# Reshaping a nanobody against an ArsR family regulator

A phenylalanine on a loop, flanked by aromatic and aliphatic side chains from nearby helices, marked this site on an ArsR family transcriptional regulator from Methanomicrobia. The binder was a nanobody. Every structure and binding outcome described here was predicted by computer, and none was measured.

Target sequence, possibly one domain of the protein: MKMNMILRILEDQYPHSVSAMEIASLVNVPVEKVELFLRFLAKYGFITHDEKRKTAVMCADFFLLEENEED

Starting nanobody: QVQLVESGGGSAQPGGSLRLSCAVSGSIDNLISLGWFRQAPGKQRELVARIISGGSRTNYADSVKGRFTISRDNGWNTVYLQSNSLKPEDSAVYYCNVIIFDDELDKMNNYWGQGTQVTVSS

Computed backbone of the complex, before any changes:
Amino acid sequence: MKMNMILRILEDQYPHSVSAMEIASLVNVPVEKVELFLRFLAKYGFITHDEKRKTAVMCADFFLLEENEED
Amino acid sequence: QVQLVESGGGSAQPGGSLRLSCAVSGSIDNLISLGWFRQAPGKQRELVARIISGGSRTNYADSVKGRFTISRDNGWNTVYLQSNSLKPEDSAVYYCNVIIFDDELDKMNNYWGQGTQVTVSS
Repeated sequence: MKMNMILRILEDQYPHSVSAMEIASLVNVPVEKVELFLRFLAKYGFITHDEKRKTAVMCADFFLLEENEED
Repeated sequence: QVQLVESGGGSAQPGGSLRLSCAVSGSIDNLISLGWFRQAPGKQRELVARIISGGSRTNYADSVKGRFTISRDNGWNTVYLQSNSLKPEDSAVYYCNVIIFDDELDKMNNYWGQGTQVTVSS
């Protein structure tokens, strides 16, 4: 499946946001499926998902947990 | 179906080390995350460390940074936690956790092991 590729794209673009449409094109998956997956990733705290702009970025806290303070 | 079996727990002196292992069996297609959580008596379960499968990105709780290291084998069948410089406050049951995306049901599934006890003498 293409889910690992989506995670890799988000990691590679950090700290910049990536649009759901760009992700869908890169992994050849319908944008509706990408949006569904992004909503799940946001629910589990892996990413920040801007549903209005249809963009996502890896969480700063997640990416920086080794360097950030305790929650 | 996925099954997780932890091992490597036990007793340690302050400043000591333990290496925890988690054997992952079953289908790991669409694996999202592998990690370790812990729970001390009367406390909530907390994240210790995890790896995201899309890259090499890892997360550590601030309380274990610099002391604990998470790793996995190439096949994602085993995840490890190297716990160095142990402190009494590290005493807890340690749980292996796996998150998998189910393409057919379009949902995330969480899997947990039964836990392994780590006790660091005070």

Numbering runs sequentially along each chain, without an antibody numbering scheme. At the start, binder residues I32, S33, R50, I52 and I99 gathered around that phenylalanine, target F46. Each mutant was built from and compared with the parent, meaning the best design up to that point.

## 1. G55I

With G55I in CDR2, the modelled interaction got stronger. Glycine had offered only a backbone hydrogen bond to target E11, whereas isoleucine lay against target L7, R8, E11 and M58. The pose shifted, and binder R57 gained a salt bridge to E11. Added nonpolar contact and this charge pair probably both helped. The mutant became the parent.

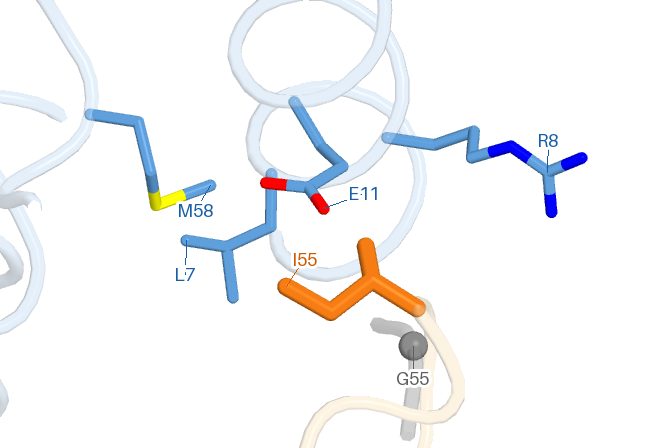
G55I beside target L7, R8, E11 and M58, with the old side chain gray, the new one orange and target residues blue. Each close-up shows one of several predicted models, with close polar atoms joined by dashes; the text goes by what most predictions agree on, which may be fewer bonds.

## 2. I32L, R50Y, F101H and N110R

Together, I32L, R50Y, F101H and N110R were predicted to be deleterious. In the binder, L32 lost target F46, Y50 traded F46 for target F62, and R110 exchanged packing on target Y44 for a hydrogen bond to the target L65 backbone. H101 kept phenylalanine's neighbors but brought polarity among them. No single replacement could be blamed.

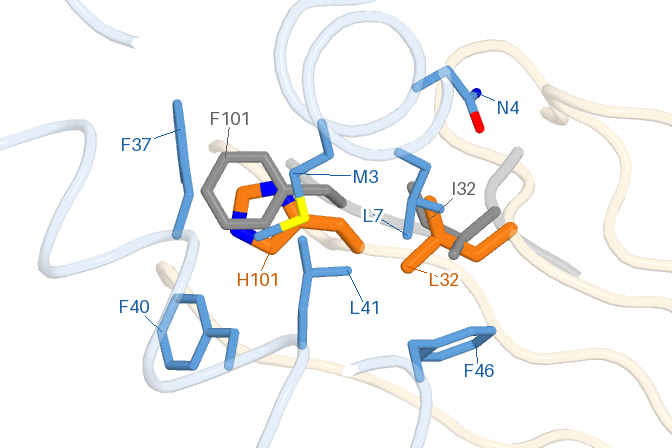
F101H and I32L near target M3, L7, F37, F40 and F46.

## 3. I55Q

I55Q came out behind in the prediction. Glutamine hydrogen-bonded to the backbone of target L7 and still touched E11 and M58, but gave up packing against L7 and R8 as the pose moved. A polar amide seemed a poor exchange for isoleucine's hydrocarbon surface.

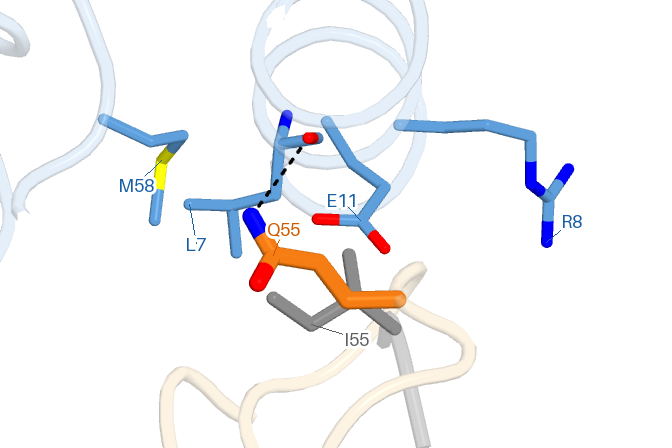
I55Q with target L7, R8, E11 and M58.

## 4. D103Q

D103Q in CDR3 was predicted to be neutral, and the parent was retained. Aspartate had only grazed target M1, and glutamine brushed M1 and K2. With so little contact in this pose, removing the charge apparently mattered little.

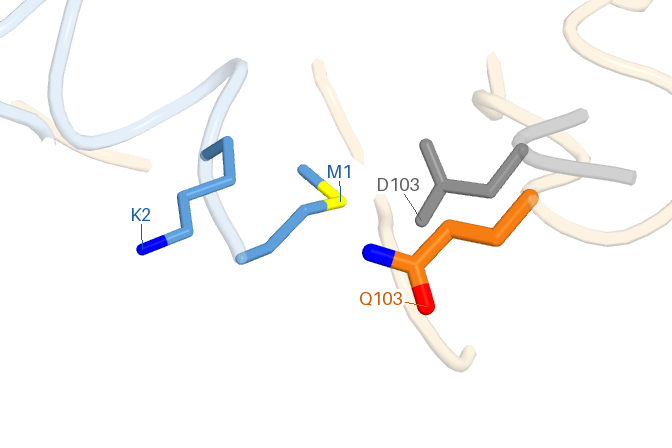
D103Q next to target M1 and K2.

## 5. I32Q, I99F, F101L and D106L

The mutant combining I32Q, I99F, F101L and D106L was far less likely to bind, by the model. It could not be placed reliably on the target. Three replacements altered hydrophobic contacts, including binder F101 against target M3, F37 and F40, while D106L removed the acid that paired with target K33. Their separate costs remained unknown.

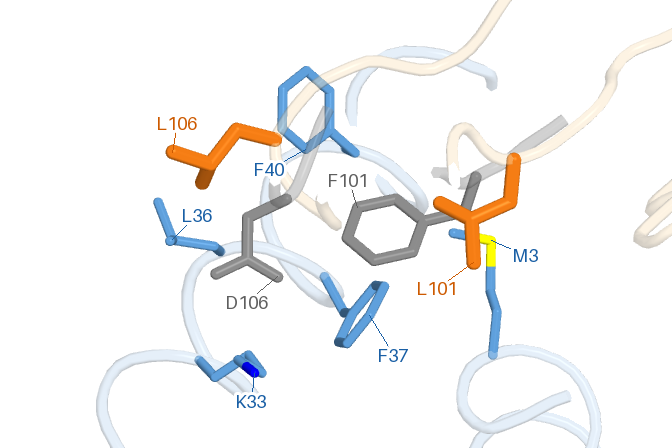
D106L and F101L with target M3, K33, L36, F37 and F40.

## 6. I32L

Alone, I32L in CDR1 left the modelled interaction about the same, so isoleucine stayed. Leucine kept target F46 but lost M3, and binder I99 slipped off F46. This tolerance suggested that the setback in mutant 2 involved its other replacements.

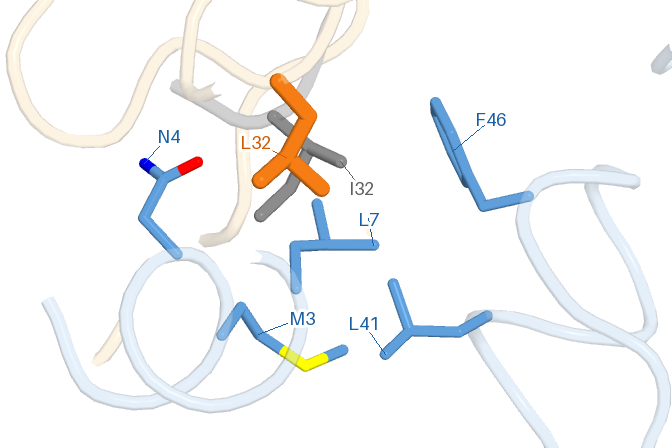
I32L near target M3, N4, L7, L41 and F46.

## 7. N110E

N110E in CDR3 was superior by the score and was carried forward. Glutamate rested against target Y44 just as asparagine had, while binder D103 gained a hydrogen bond to the backbone of target M1. The new charge formed no salt bridge, and the contacts did not clearly explain the gain.

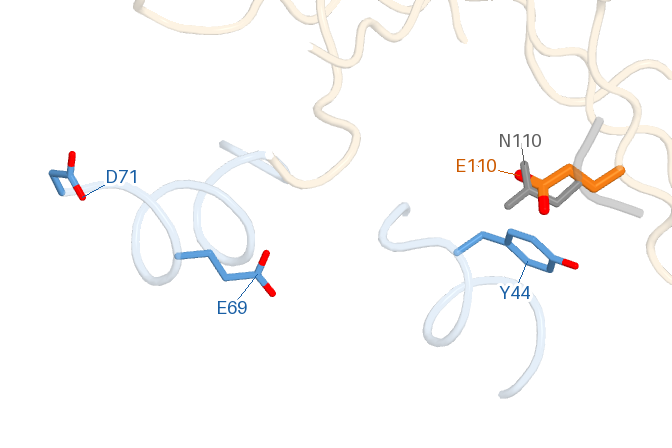
N110E with target Y44, E69 and D71.

## 8. R57N

The modelled interaction weakened with R57N in CDR2. Arginine had formed a salt bridge with target E11, whereas the shorter, neutral asparagine only skimmed target E11, F62, F63 and E66. New contacts elsewhere with target L65 apparently could not make up for the lost charge pair.

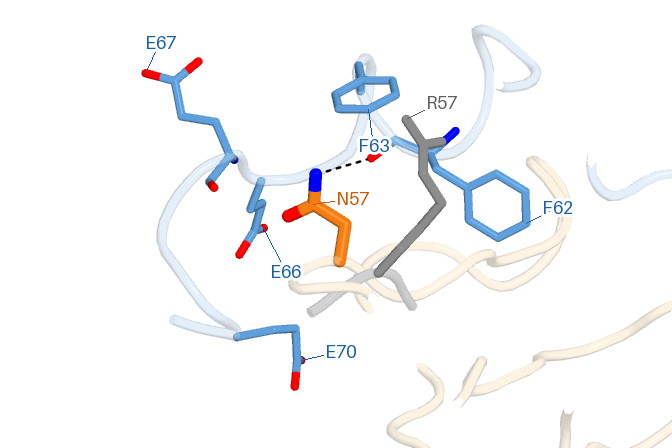
R57N near target F62, F63 and E66, with the old binder laid onto the new pose.

## 9. R57Q

R57Q was inferior by the score. Glutamine reached far enough to lie against target F62 and F63, and binder S56 picked up a hydrogen bond to target E11. Neither restored the salt bridge, suggesting that extra length without charge was insufficient.

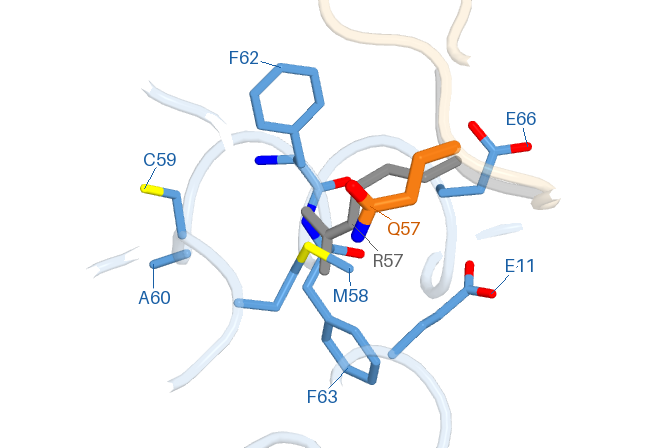
R57Q among target E11, M58, F62, F63 and E66.

## 10. I55M

I55M came out far behind in the prediction. Methionine kept target L7 and M58 but lost R8 and E11, and binder L31 lost its backbone hydrogen bond to target N4. Methionine and glutamine are both flexible and unbranched near the backbone, so isoleucine's compact shape probably mattered alongside its hydrophobicity.

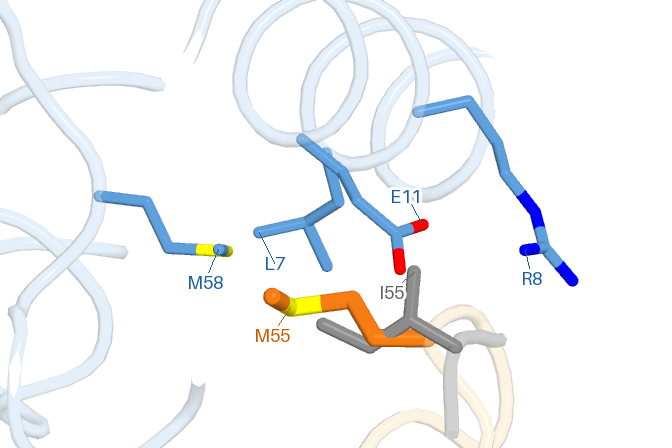
I55M with target L7, R8, E11 and M58, the old binder laid onto the new pose.

## 11. R50P, G54R, N59R and I99M

Combining R50P, G54R, N59R and I99M was predicted to be strongly deleterious. The pose shifted, and binder R59 gained several contacts, including a salt bridge to target D61. However, P50 lost arginine's hydrogen bond to the target Y44 backbone, R54 lost glycine's to target R8, and M99 left target F46. Proline may also have strained its strand, though no cause was isolated.

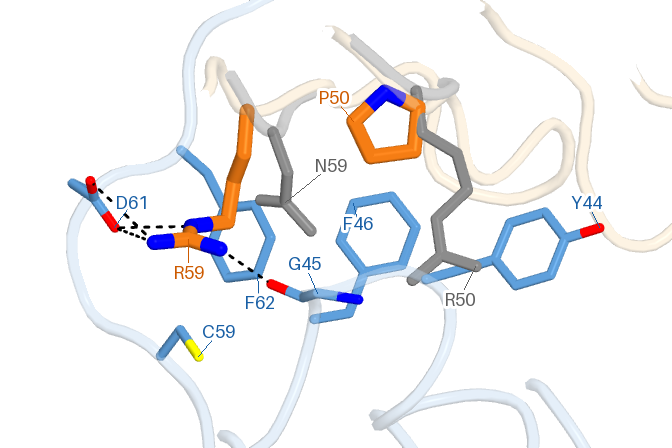
N59R and R50P near target Y44, F46, D61 and F62, with the old binder laid onto the new pose.

## 12. I32P

I32P made the modelled interaction much weaker. Isoleucine had touched target M3 and F46, but proline held no lasting contact, and neighboring binder L31 lost its hydrogen bond to target N4. Since leucine had been tolerated, proline's short reach and restricted backbone were the likely problems.

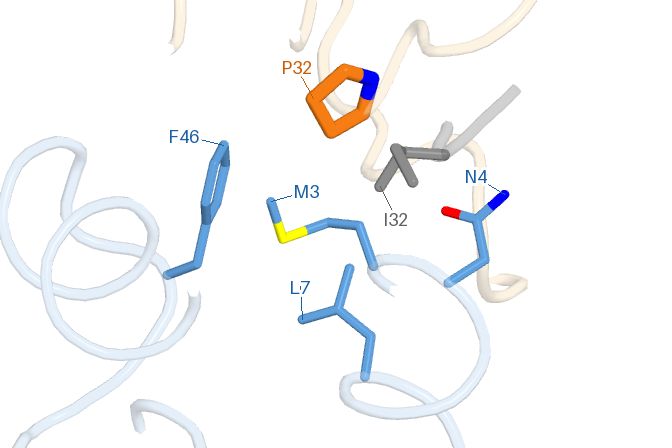
I32P with target M3, N4, L7 and F46.

## 13. R57W

By the model, R57W was less likely to bind than the parent. Tryptophan hydrogen-bonded to target E11 and spread across target Y14, M58 and F63. Even this broad contact did not appear to compensate for arginine's salt bridge.

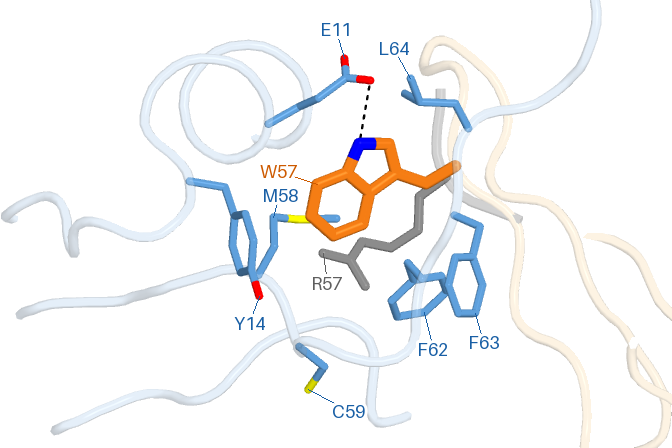
R57W near target E11, Y14, M58 and F63, with the old binder laid onto the new pose.

## 14. R57V

The prediction put R57V behind the parent. Valine sat against target E11 and F62 with no charge to offer. Small, large, polar and nonpolar neutral residues had now all fallen short, pointing to the salt bridge as arginine's advantage.

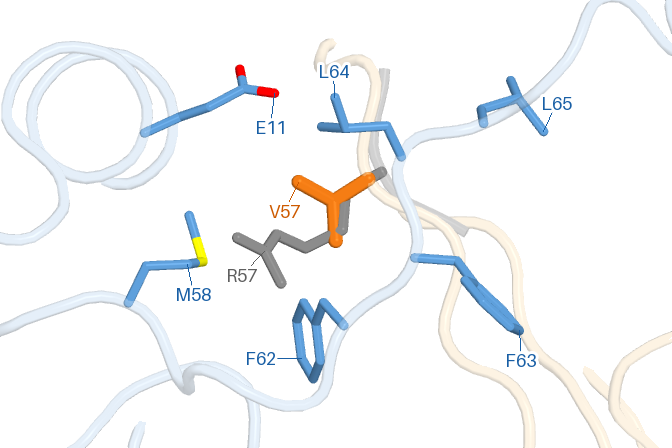
R57V near target E11, M58 and F62, with the old binder laid onto the new pose.

## 15. F101M

F101M in CDR3 was predicted to be deleterious. Methionine touched the same target residues, M3, F37 and F40, although binder D106 lost F37. A flat, rigid phenyl ring probably fitted these aromatic neighbors better than a flexible chain did.

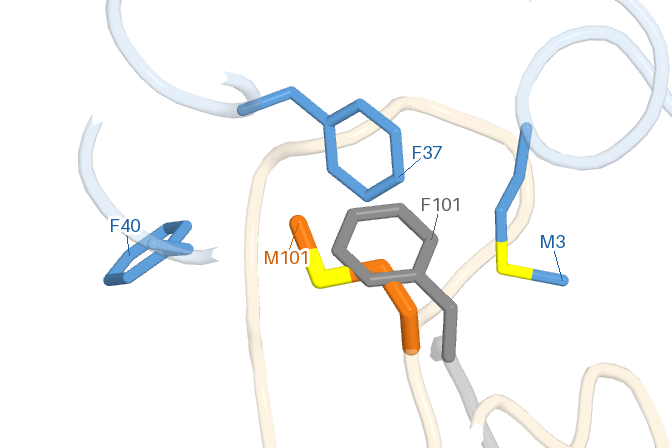
F101M against target M3, F37 and F40.

## 16. G54A

G54A in CDR2 came out ahead in the prediction and became the parent. Glycine's backbone hydrogen bond to target R8 gave way to alanine packing against target N4, while binder I55 lost target L7. The methyl group may have filled a small gap or stiffened the loop, but the contacts alone did not settle this.

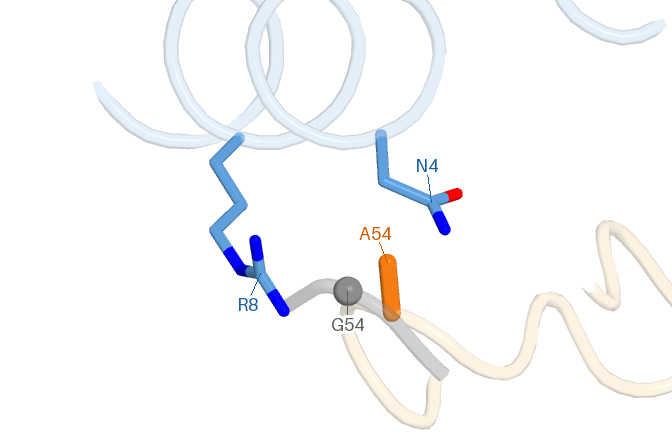
G54A beside target N4 and R8.

## 17. S33K, T58I, F101R and E110D

With S33K, T58I, F101R and E110D, the mutant was greatly inferior by the score. No dependable pose emerged. Binder S33 had faced target F46, and F101 had faced F37 and F40, so two positive charges entered hydrophobic surroundings. That was a plausible cause, but it could not be separated from the changes at peripheral binder T58 and at E110 beside target Y44.

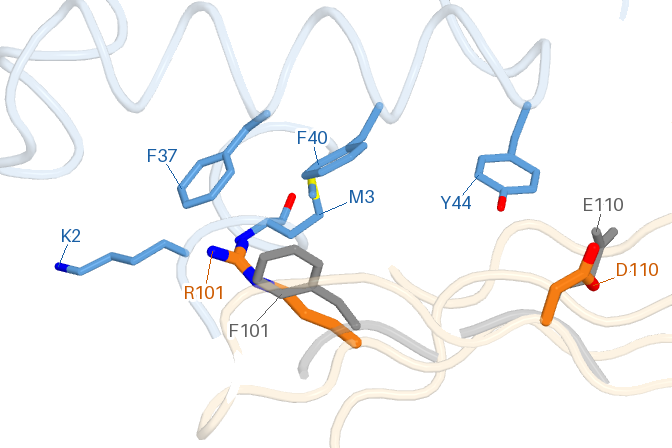
F101R and E110D with target M3, F37, F40 and Y44, the mutant laid onto the earlier design's pose.

## 18. S53V, T58A, I99L and K107T

The set S53V, T58A, I99L and K107T was predicted to be beneficial and was kept. Binder L99 preserved the contacts with target Y44 and F46, while the other three positions made little or no contact before or after. Elsewhere, binder I52 and I55 regained target L7, D106 regained target L36, and I32 lost F46. The gain may have been indirect and could be credited only to the group.

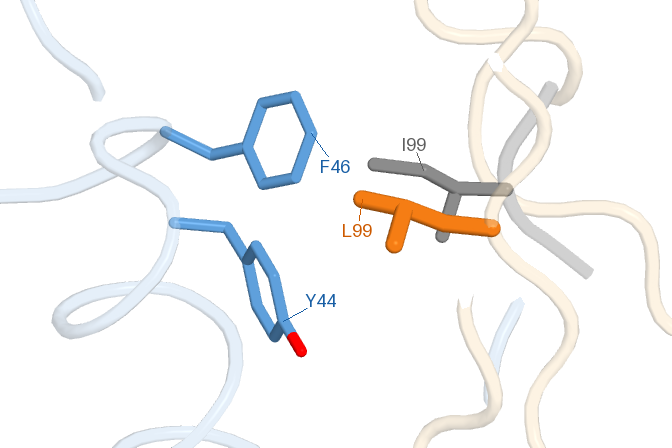
I99L against target Y44 and F46.

## The resulting design

Mutant 18 was the best design, far ahead of the start in the prediction and with a confidently modelled interface. It carried S53V, G54A, G55I, T58A, I99L, K107T and N110E.

Final sequence: QVQLVESGGGSAQPGGSLRLSCAVSGSIDNLISLGWFRQAPGKQRELVARIIVAISRANYADSVKGRFTISRDNGWNTVYLQSNSLKPEDSAVYYCNVLIFDDELDTMNEYWGQGTQVTVSS

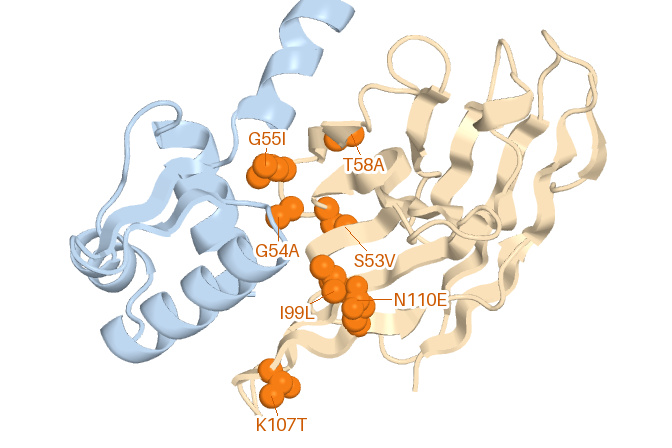
The final complex, with the target pale blue, the binder pale orange and side chains that differ from the start as orange spheres.

## What the predictions favored

The predictions favored a hydrophobic center with charge pairs at its edges. Binder F101 supplied an aromatic ring to target M3, F37 and F40, while L99 and M108 covered target Y44. Binder S33, R50, I52 and L99 surrounded target F46, and position 32 accepted isoleucine or leucine.

In CDR2, the model preferred alanine over glycine at 54, against target N4, and a branched isoleucine at 55, against target L7, R8, E11 and M58. Binder R57 paired with target E11 and, in the final complex, E66. Binder D103 and D106 paired with target K33, although neither was shown to be essential. Glutamate was favored at binder position 110 despite making no clear final contact.

The predictions argued against neutral residues at binder position 57, glutamine or methionine at 55, proline at 32 and methionine at 101. Charges facing the aromatic patch and proline at 50 also looked risky, but were tested only in combinations.